# Nanobody substitutions against a Woesearchaeota DUF424 protein

The target was a DUF424 domain-containing protein from Candidatus Woesearchaeota.

Target sequence: MLVVRKISYEHGIILVAADKELLGKRFEEAGLQLDLTSPFYEGAETAESELPSLLKKAYITHLVGKRAVEIAIREGIVDRRNVIEVEGIPHAETVCAEA

Starting nanobody, numbered sequentially along the chain: QVQLVESGGGPVEAGGSLRLSCAASGRTSRILTMAWFRQAPGKEREFLSVLWWPIDTTSIADSVKGRFTMSRDPAKITVYLQMNGLKPEDTAVYYCAAAPRFDPILAVRPGFYDDWGQGTQVTVSS

In silico complex, binder last:
């Protein structure tokens, strides 16, 4: 189960997705802080099976957690080499082709 | 190239307030992230706050949470830092920064940002 936030803006959709069990937690490593208490991650409960179609529509994606990131890798949206971990929690962000 | 100009700094008494502004000009359509940092003498730049421009969402460093608030004026491509309850330890040069990237985690690092203002001095006296 994921939590997903969709935000419309002038160039498309910003998709923020996180594994639901990570909400309300904080992780910190090497000066990086992954803070899922932030309103940035407030969204709707979403089945993992829905994420692939949402990823294809998004202009910007921000993904946190093993489930969200692995789905995006499988869909070819995220390159595994670009995944950054904080306390073992993977994170990835993508921006669609630049204008 | 984005040009950033900070203003609003100066001397202030402990317990007082200041509002900093950072106006962006140039290629502002590519800005996705704007942030405030500060640097006290002999120290590294410290992350204070970030605003993700397309979604008007902010995050504040724990060290200043409850005292500092970041906001924007979208009509002017301007961000603000409202600083309340100022302490002598807040004395520093305050910098505005901008990036064409969107990463809430990496945005705490100075190397994330392409463009920086010249800074504005804030001096808090007891």
């Amino acid at each position: 189960m994921l939590v997903v936030r969709k935000i419309s803006y002038e160039h498309g959709i910003i998709l923020v997705a996180a594994d639901k069990e990570l909400l309300g937690k904080r992780f910190e490593e090497a000066g990086l802080q992954l803070d899922l208490t932030s309103p940035f991650y407030e969204g709707a409960e979403t089945a993992e099976s829905e994420l692939p179609s949402l990823l294809k529509k998004a202009y910007i994606t921000h993904l946190v957690g093993k489930r969200a990131v692995e789905i995006a890798i499988r869909e070819g949206i995220v390159d595994r080499r670009n995944v950054i971990e904080v306390e073992g929690i993977p994170h990835a962000e993508t921006v669609c082709a630049e204008a | 190239q984005v040009q950033l100009v900070e203003s609003g700094g100066g001397p202030v008494e402990a317990g007082g307030s200041l509002r900093l502004s950072c106006a962006a000009s140039g290629r502002t359509s590519r800005i996705l992230t704007m942030a405030w940092f500060r640097q006290a003498p002999g120290k590294e730049r410290e992350f204070l706050s970030v605003l993700w421009w397309p979604i008007d969402t902010t995050s504040i460093a724990d060290s200043v949470k409850g005292r500092f608030t970041m906001s924007r004026d979208p009509a002017k491509i301007t961000v603000y830092l409202q600083m309340n309850g100022l302490k002598p330890e807040d004395t520093a040069v305050y910098y505005c920064a901008a990036a064409p990237r969107f990463d809430p985690i990496l945005a705490v690092r100075p190397g994330f940002y392409d463009d920086w203002g010249q800074g504005t001095q804030v001096t808090v006296s007891s």

Every structure and effect described here was computed with a predictive model of the complex, and none was measured.

## Trial 1: I105R

We began with I105R, in the binder's CDR3, and it gave a poorer predicted binder. The model could not place either version reliably on the target, so no contacts explained the difference. The starting design remained our baseline, the best design so far.

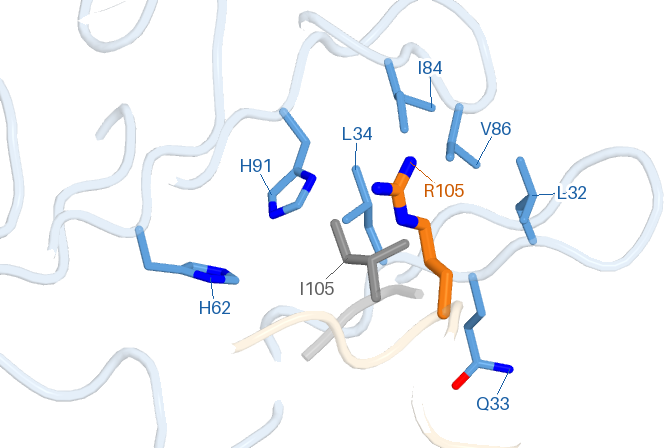
Binder substitution I105R near target L32, L34 and H91, with the old side chain gray, the new one orange and target residues blue. Here and below, any dashes link polar atoms that lie close in one sampled model; the text counts only contacts that most of the models share.

## Trial 2: P104N

P104N, also in CDR3, was predicted to improve binding and became the baseline. A definite pose emerged, with N104 lying against target F40 and Y41 and hydrogen-bonding to Y41. Replacing proline also loosens the backbone and frees an amide NH, so the gain may have come from loop shape as well as from the new side chain.

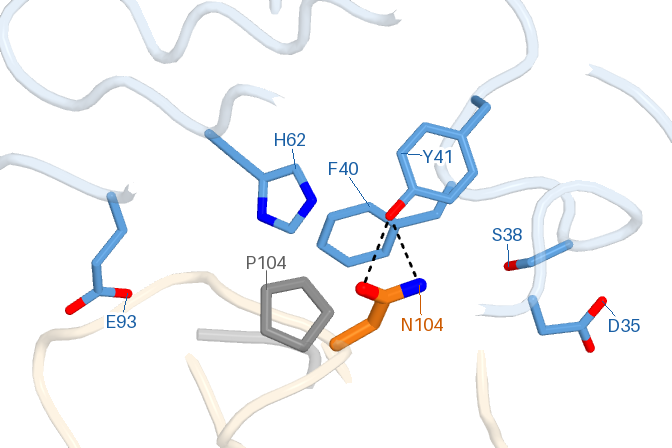
P104N beside target F40, Y41 and H62.

## Trial 3: W52S

In CDR2, W52S was disfavored by the calculation. The tryptophan had rested on target F40, whereas serine made no consistent contact. Binder N104 also left F40, and D103 lost a hydrogen bond to target H62. The large ring probably helped seat the neighboring loop, so we kept it.

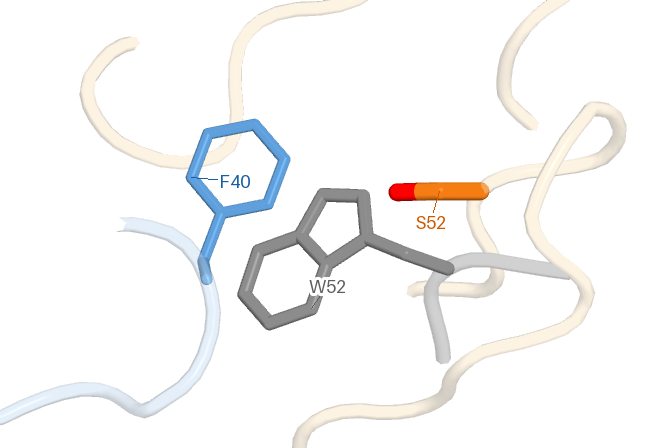
W52S with target F40.

## Trial 4: L32I/R101E/I105M

L32I/R101E/I105M was far less likely to bind, by the model, and had no reliable pose. In the baseline, binder L32 in CDR1 had touched target Y9 and I60, while I105 lay against target L32, L34 and H91. Binder R101 had formed a salt bridge with target E93. Glutamate there could have turned attraction into repulsion, but the three effects were not separated.

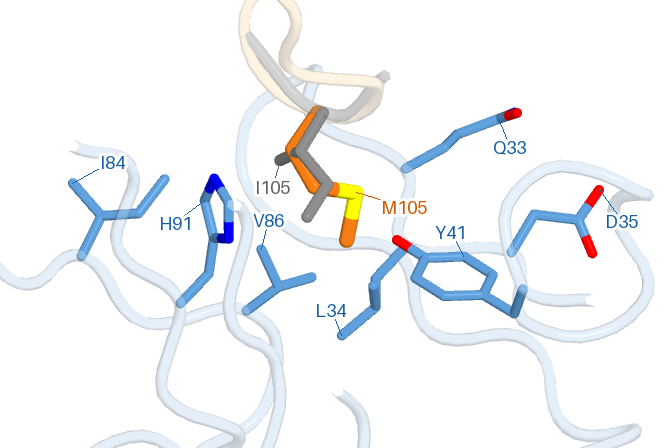
I105M, laid onto the earlier design's pose, near target L34, I84 and H91.

## Trial 5: D103L

D103L was predicted to impair binding. The aspartate had hydrogen-bonded to target H62 and H91, which a leucine side chain cannot do. L103 instead met target E93 through packing and a backbone hydrogen bond, while binder N104 lost its F40 contact and its bond to Y41. In this loop, the exchange apparently cost more than it returned, and D103 stayed.

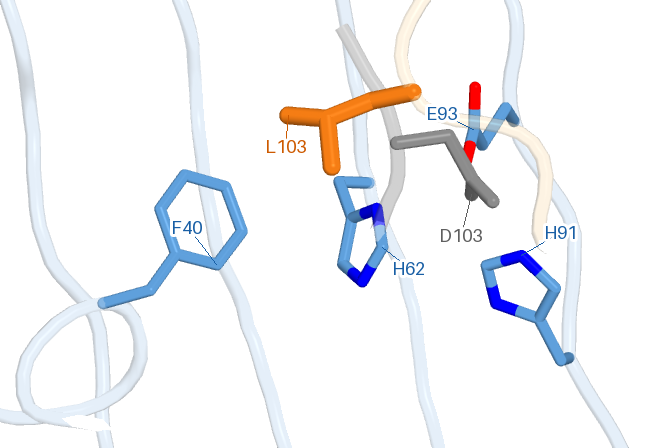
D103L among target H62, H91 and E93.

## Trial 6: T57S/N104R/V108S

The calculation disfavored T57S/N104R/V108S. Binder position 57 made no lasting contact with either side chain, and 108 only grazed target G31 and L32. R104 gave up Y41, lying against target F40 and H62 and bonding to E93 through its backbone. Binder W52 came away from F40, though we could not assign the decline to one substitution.

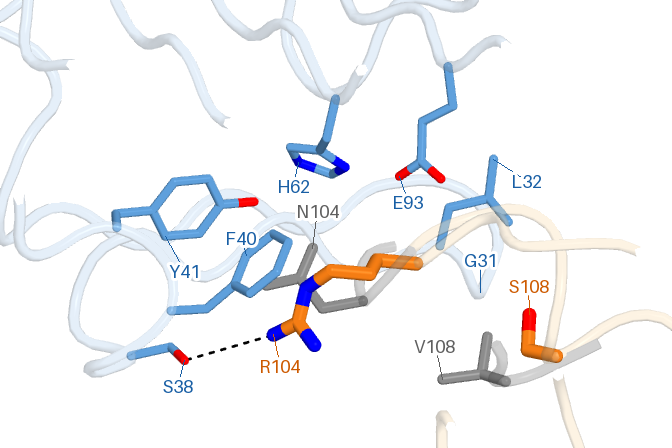
N104R and V108S with target G31, L32, F40, H62 and E93.

## Trial 7: R101Y/F102Y/L106H

R101Y/F102Y/L106H made a much poorer predicted binder, which the model could not dock confidently. It removed the salt bridge to target E93 and added polarity at two greasy contacts: binder F102 had nestled among target I7, I14, V16 and F40, and L106 against I84. Burying polar groups without partners is costly, and that may have contributed.

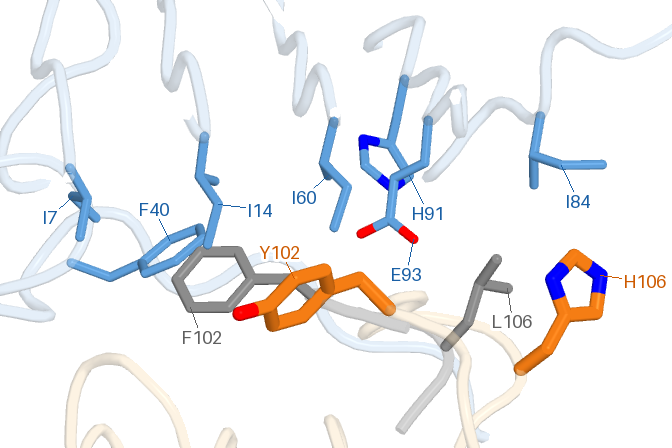
F102Y and L106H near target I7, I14, F40 and I84.

## Trial 8: W52V/I105T/R109Y

With W52V/I105T/R109Y, predicted binding was severely impaired and the pose became uncertain. All three original residues had packed on the target: W52 on F40, I105 on L32, L34 and H91, and R109 on L32. Shrinking the first two plausibly removed needed nonpolar surface, although their shares of the loss were unknown.

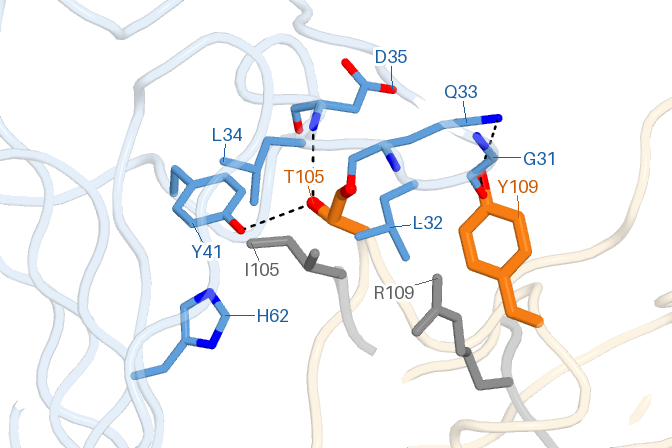
I105T and R109Y near target G31, L32 and L34.

## Trial 9: S29T/N104S/I105Q

S29T/N104S/I105Q was computed to be strongly unfavorable, and no dependable pose remained. Binder S29 had only brushed target E10 and H11, so the CDR3 substitutions were likelier suspects. Serine might have been too short to reach target Y41, and glutamine put an amide where isoleucine had met two target leucines.

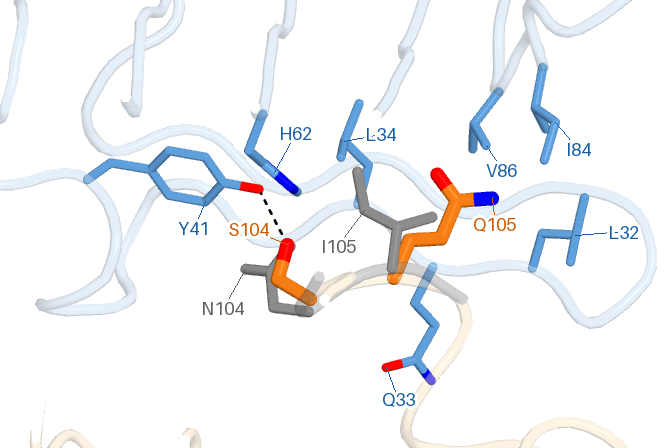
I105Q and N104S near target L32, L34, Y41 and H62.

## Trial 10: F102L

F102L alone left the nanobody less likely to bind, by the model. Leucine still touched target I14 and F40 and gained a backbone hydrogen bond to E93, but it no longer reached I7 or V16. Binder D103 also lost its bond to target H62. The broader phenylalanine seemed to cover this hydrophobic patch better and was retained.

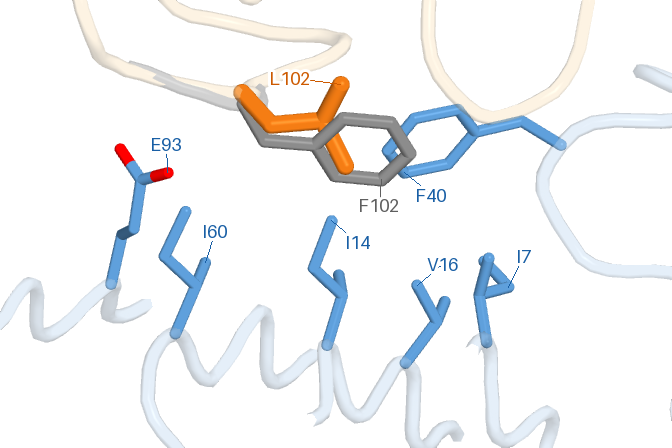
F102L with target I7, I14, V16 and F40.

## Trial 11: R101Q/F102L/D103E

R101Q/F102L/D103E was a poorer predicted binder, without a trustworthy pose. Besides repeating F102L, it removed the charge that had paired with target E93 and lengthened the acid that had bonded to H62 and H91. Since F102L had been unfavorable by itself, we learned little about the other two.

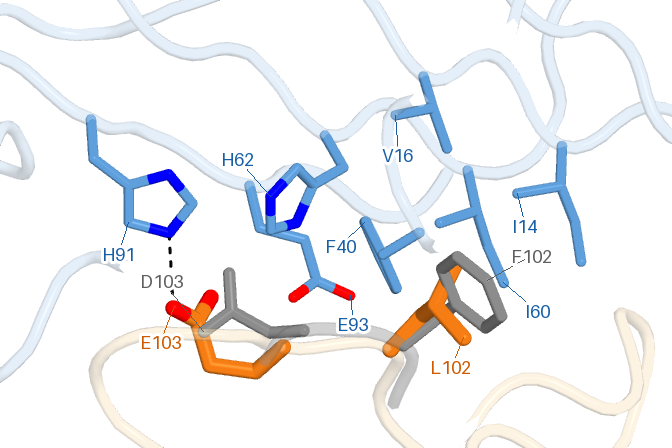
F102L and D103E near target F40, H62, H91 and E93.

## Trial 12: V108L

V108L, in CDR3, was computed to be unfavorable. Valine had only skimmed target G31 and L32, while the longer leucine reached Q33. However, binder D103 lost its hydrogen bond to target H62 and its packing on H91. The extra bulk may have shifted the loop, so a new contact was not enough to displace the baseline.

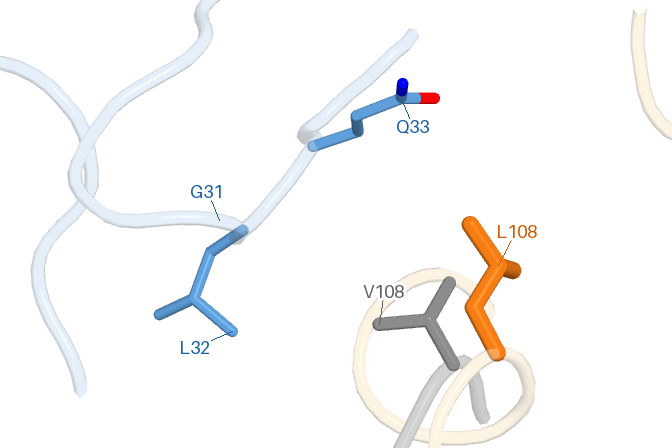
V108L beside target G31, L32 and Q33.

## Trial 13: P100K

P100K, early in CDR3, was favored by the calculation and became the baseline. Lysine, like proline, hardly touched target I60, and the added contact lay elsewhere, between binder R30 and target H11. The local contacts did not explain the gain; a more flexible loop was one possibility.

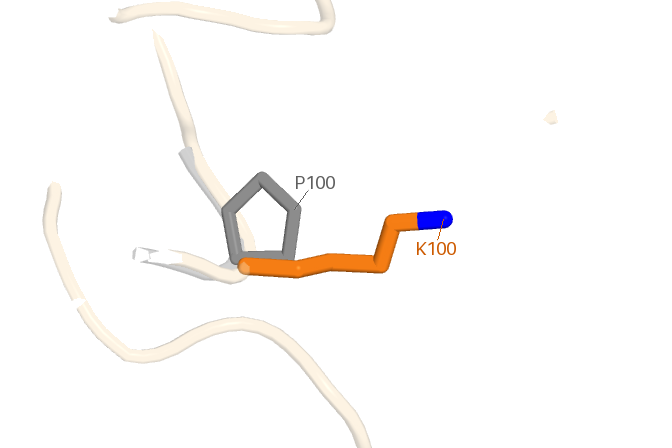
P100K, with no target residue close enough to be drawn.

## Trial 14: N104Y

N104Y was predicted to impair binding greatly. In this baseline, asparagine had hydrogen-bonded to target Y41 and H62. Tyrosine kept the F40 contact but bonded to target S38 instead, and the binder's CDR1 lost contacts with target H11 and I14. The ring apparently fitted poorly with the loop as it then stood, so N104 stayed.

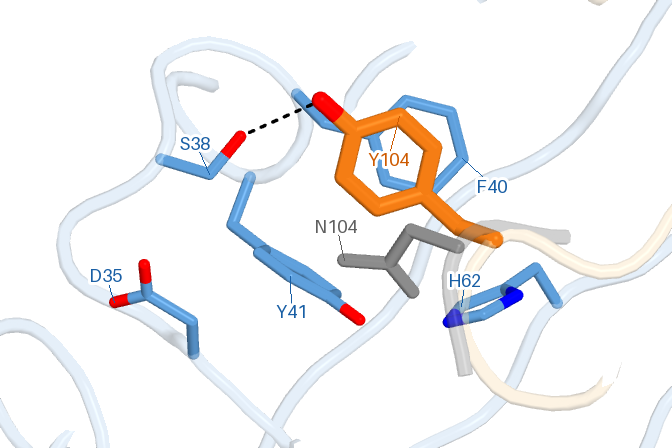
N104Y with target S38, F40, Y41 and H62.

## Trial 15: D103L/N104Y/I105V

D103L/N104Y/I105V was a far better predicted binder and became the baseline. The aspartate had bonded to target H62 and H91, but it had also sat near the like charge of E93. Now the backbones of L103 and Y104 both hydrogen-bonded to E93, and the tyrosine lay against target F40 and H62. V105 kept target L34 and H91 while releasing L32.

D103L and N104Y had each been unfavorable alone. Together with valine, they may have let the loop settle into a different fit, free of the acid beside E93. I105V was never tested alone, so the credit belonged to the combination.

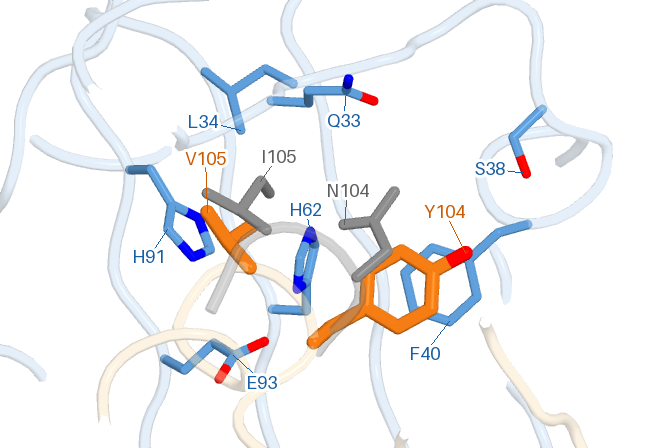
I105V and N104Y with target L34, F40, H62, H91 and E93.

## Trial 16: R101N

R101N left predicted binding about the same. In the new baseline, arginine no longer paired with target E93 and merely grazed V95, as did asparagine. There was evidently little to lose at this position, and we kept R101.

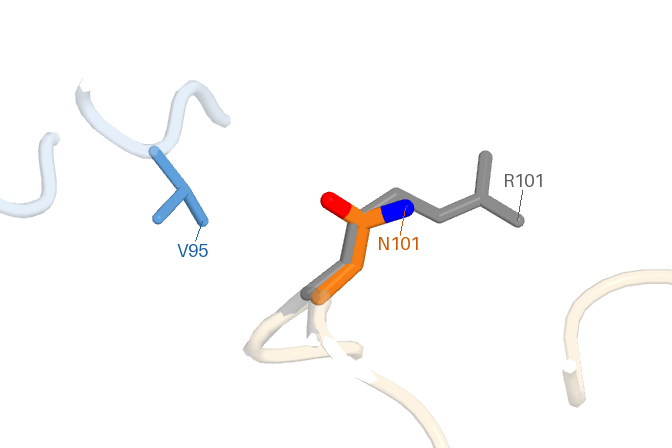
R101N beside target V95.

## Trial 17: R101L

The calculation was essentially indifferent to R101L, and the baseline stood. Leucine, too, made only glancing contact with target V95. Charged, polar and nonpolar side chains had now fared alike, suggesting that binder position 101 contributed little in this arrangement.

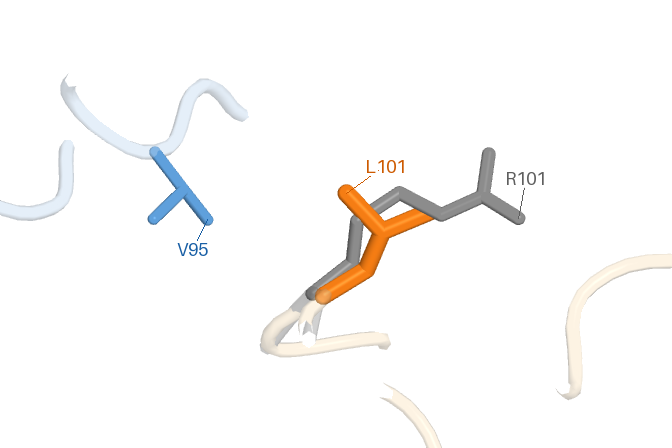
R101L beside target V95.

## Trial 18: L32I

L32I, in the binder's CDR1, was about as likely to bind, by the model. Isoleucine kept the contacts with target I60 and V95 but dropped Y9. Either aliphatic shape seemed adequate for this nonpolar spot, and leucine stayed.

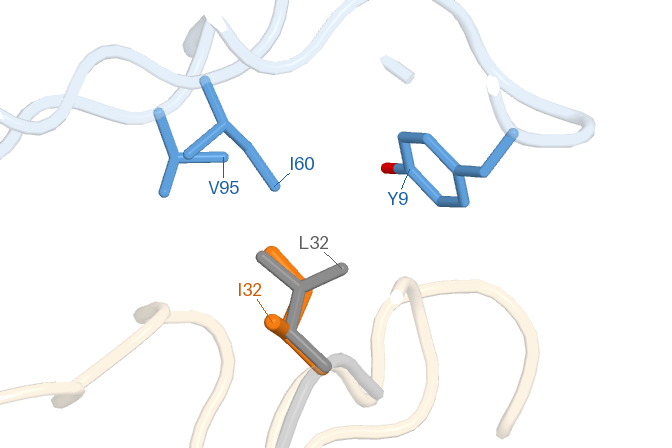
Binder L32I with target Y9, I60 and V95.

## Trial 19: L103K/Y104D/V105I

L103K/Y104D/V105I was strongly disfavored by the calculation and was discarded. K103 touched target F40 but lacked the backbone bond to E93. D104 kept its own backbone bond, yet lost the ring's packing on F40 and H62 and brought a negative charge close to E93. I105 regained target L32, which probably could not offset the lost packing and the repulsion.

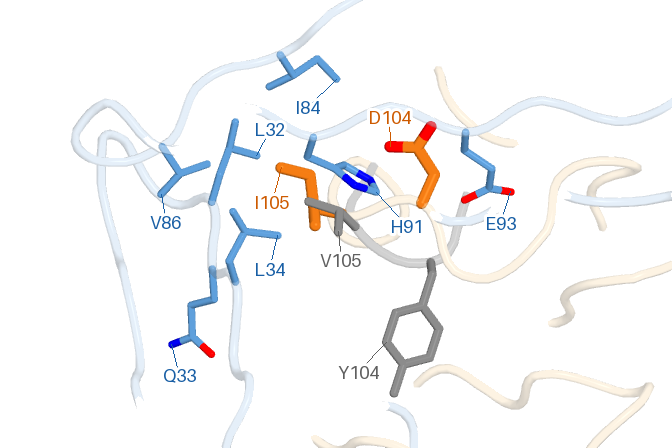
V105I and Y104D near target L32, L34, H91 and E93.

## The final design and what the target wants

The best design came from trial 15. It carried P100K/D103L/P104Y/I105V relative to the start and was a far better predicted binder, with a confidently modelled interface.

Final sequence: QVQLVESGGGPVEAGGSLRLSCAASGRTSRILTMAWFRQAPGKEREFLSVLWWPIDTTSIADSVKGRFTMSRDPAKITVYLQMNGLKPEDTAVYYCAAAKRFLYVLAVRPGFYDDWGQGTQVTVSS

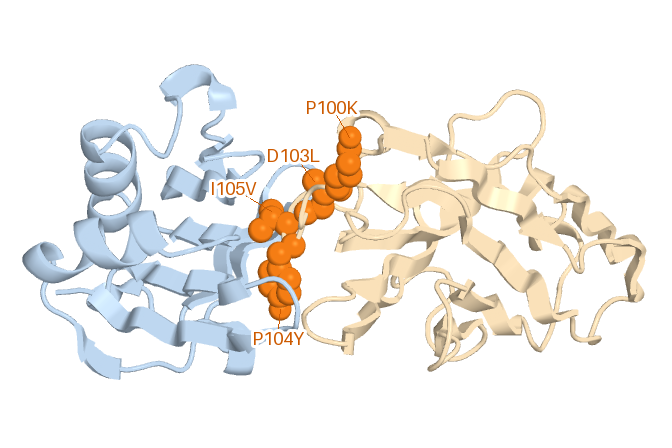
The final complex, with the target pale blue, the binder pale orange and side chains that differ from the start as orange spheres.

The predictions favored an interface carried mainly by binder positions 102 to 106, with largely nonpolar side chains and hydrogen bonds made through the backbone. Position 102 preferred phenylalanine to leucine, and its ring finally lay against target F40, I60 and E93. Leucine at 103 and tyrosine at 104 were favored only as a set with valine at 105, bonding to target E93 while the tyrosine covered F40 and H62. Aliphatic residues at 105 and 106 met target L34 and H91, and L32 and I84, respectively.

Around this core, the model accepted leucine or isoleucine at binder position 32, against target I60 and V95. Binder P54 covered target Y9 and I60, I55 met I7 and F40, and R109 packed on target L32 and bonded to the backbone of A30. Position 101 ended up tolerant.

The predictions argued against proline at binder 100 or 104, a small residue at 52 and leucine at 108. Less directly, they also discouraged polar side chains at 105 and acids close to target E93. Above all, they favored judging neighboring loop residues together, since substitutions that were unfavorable singly belonged to the best combination.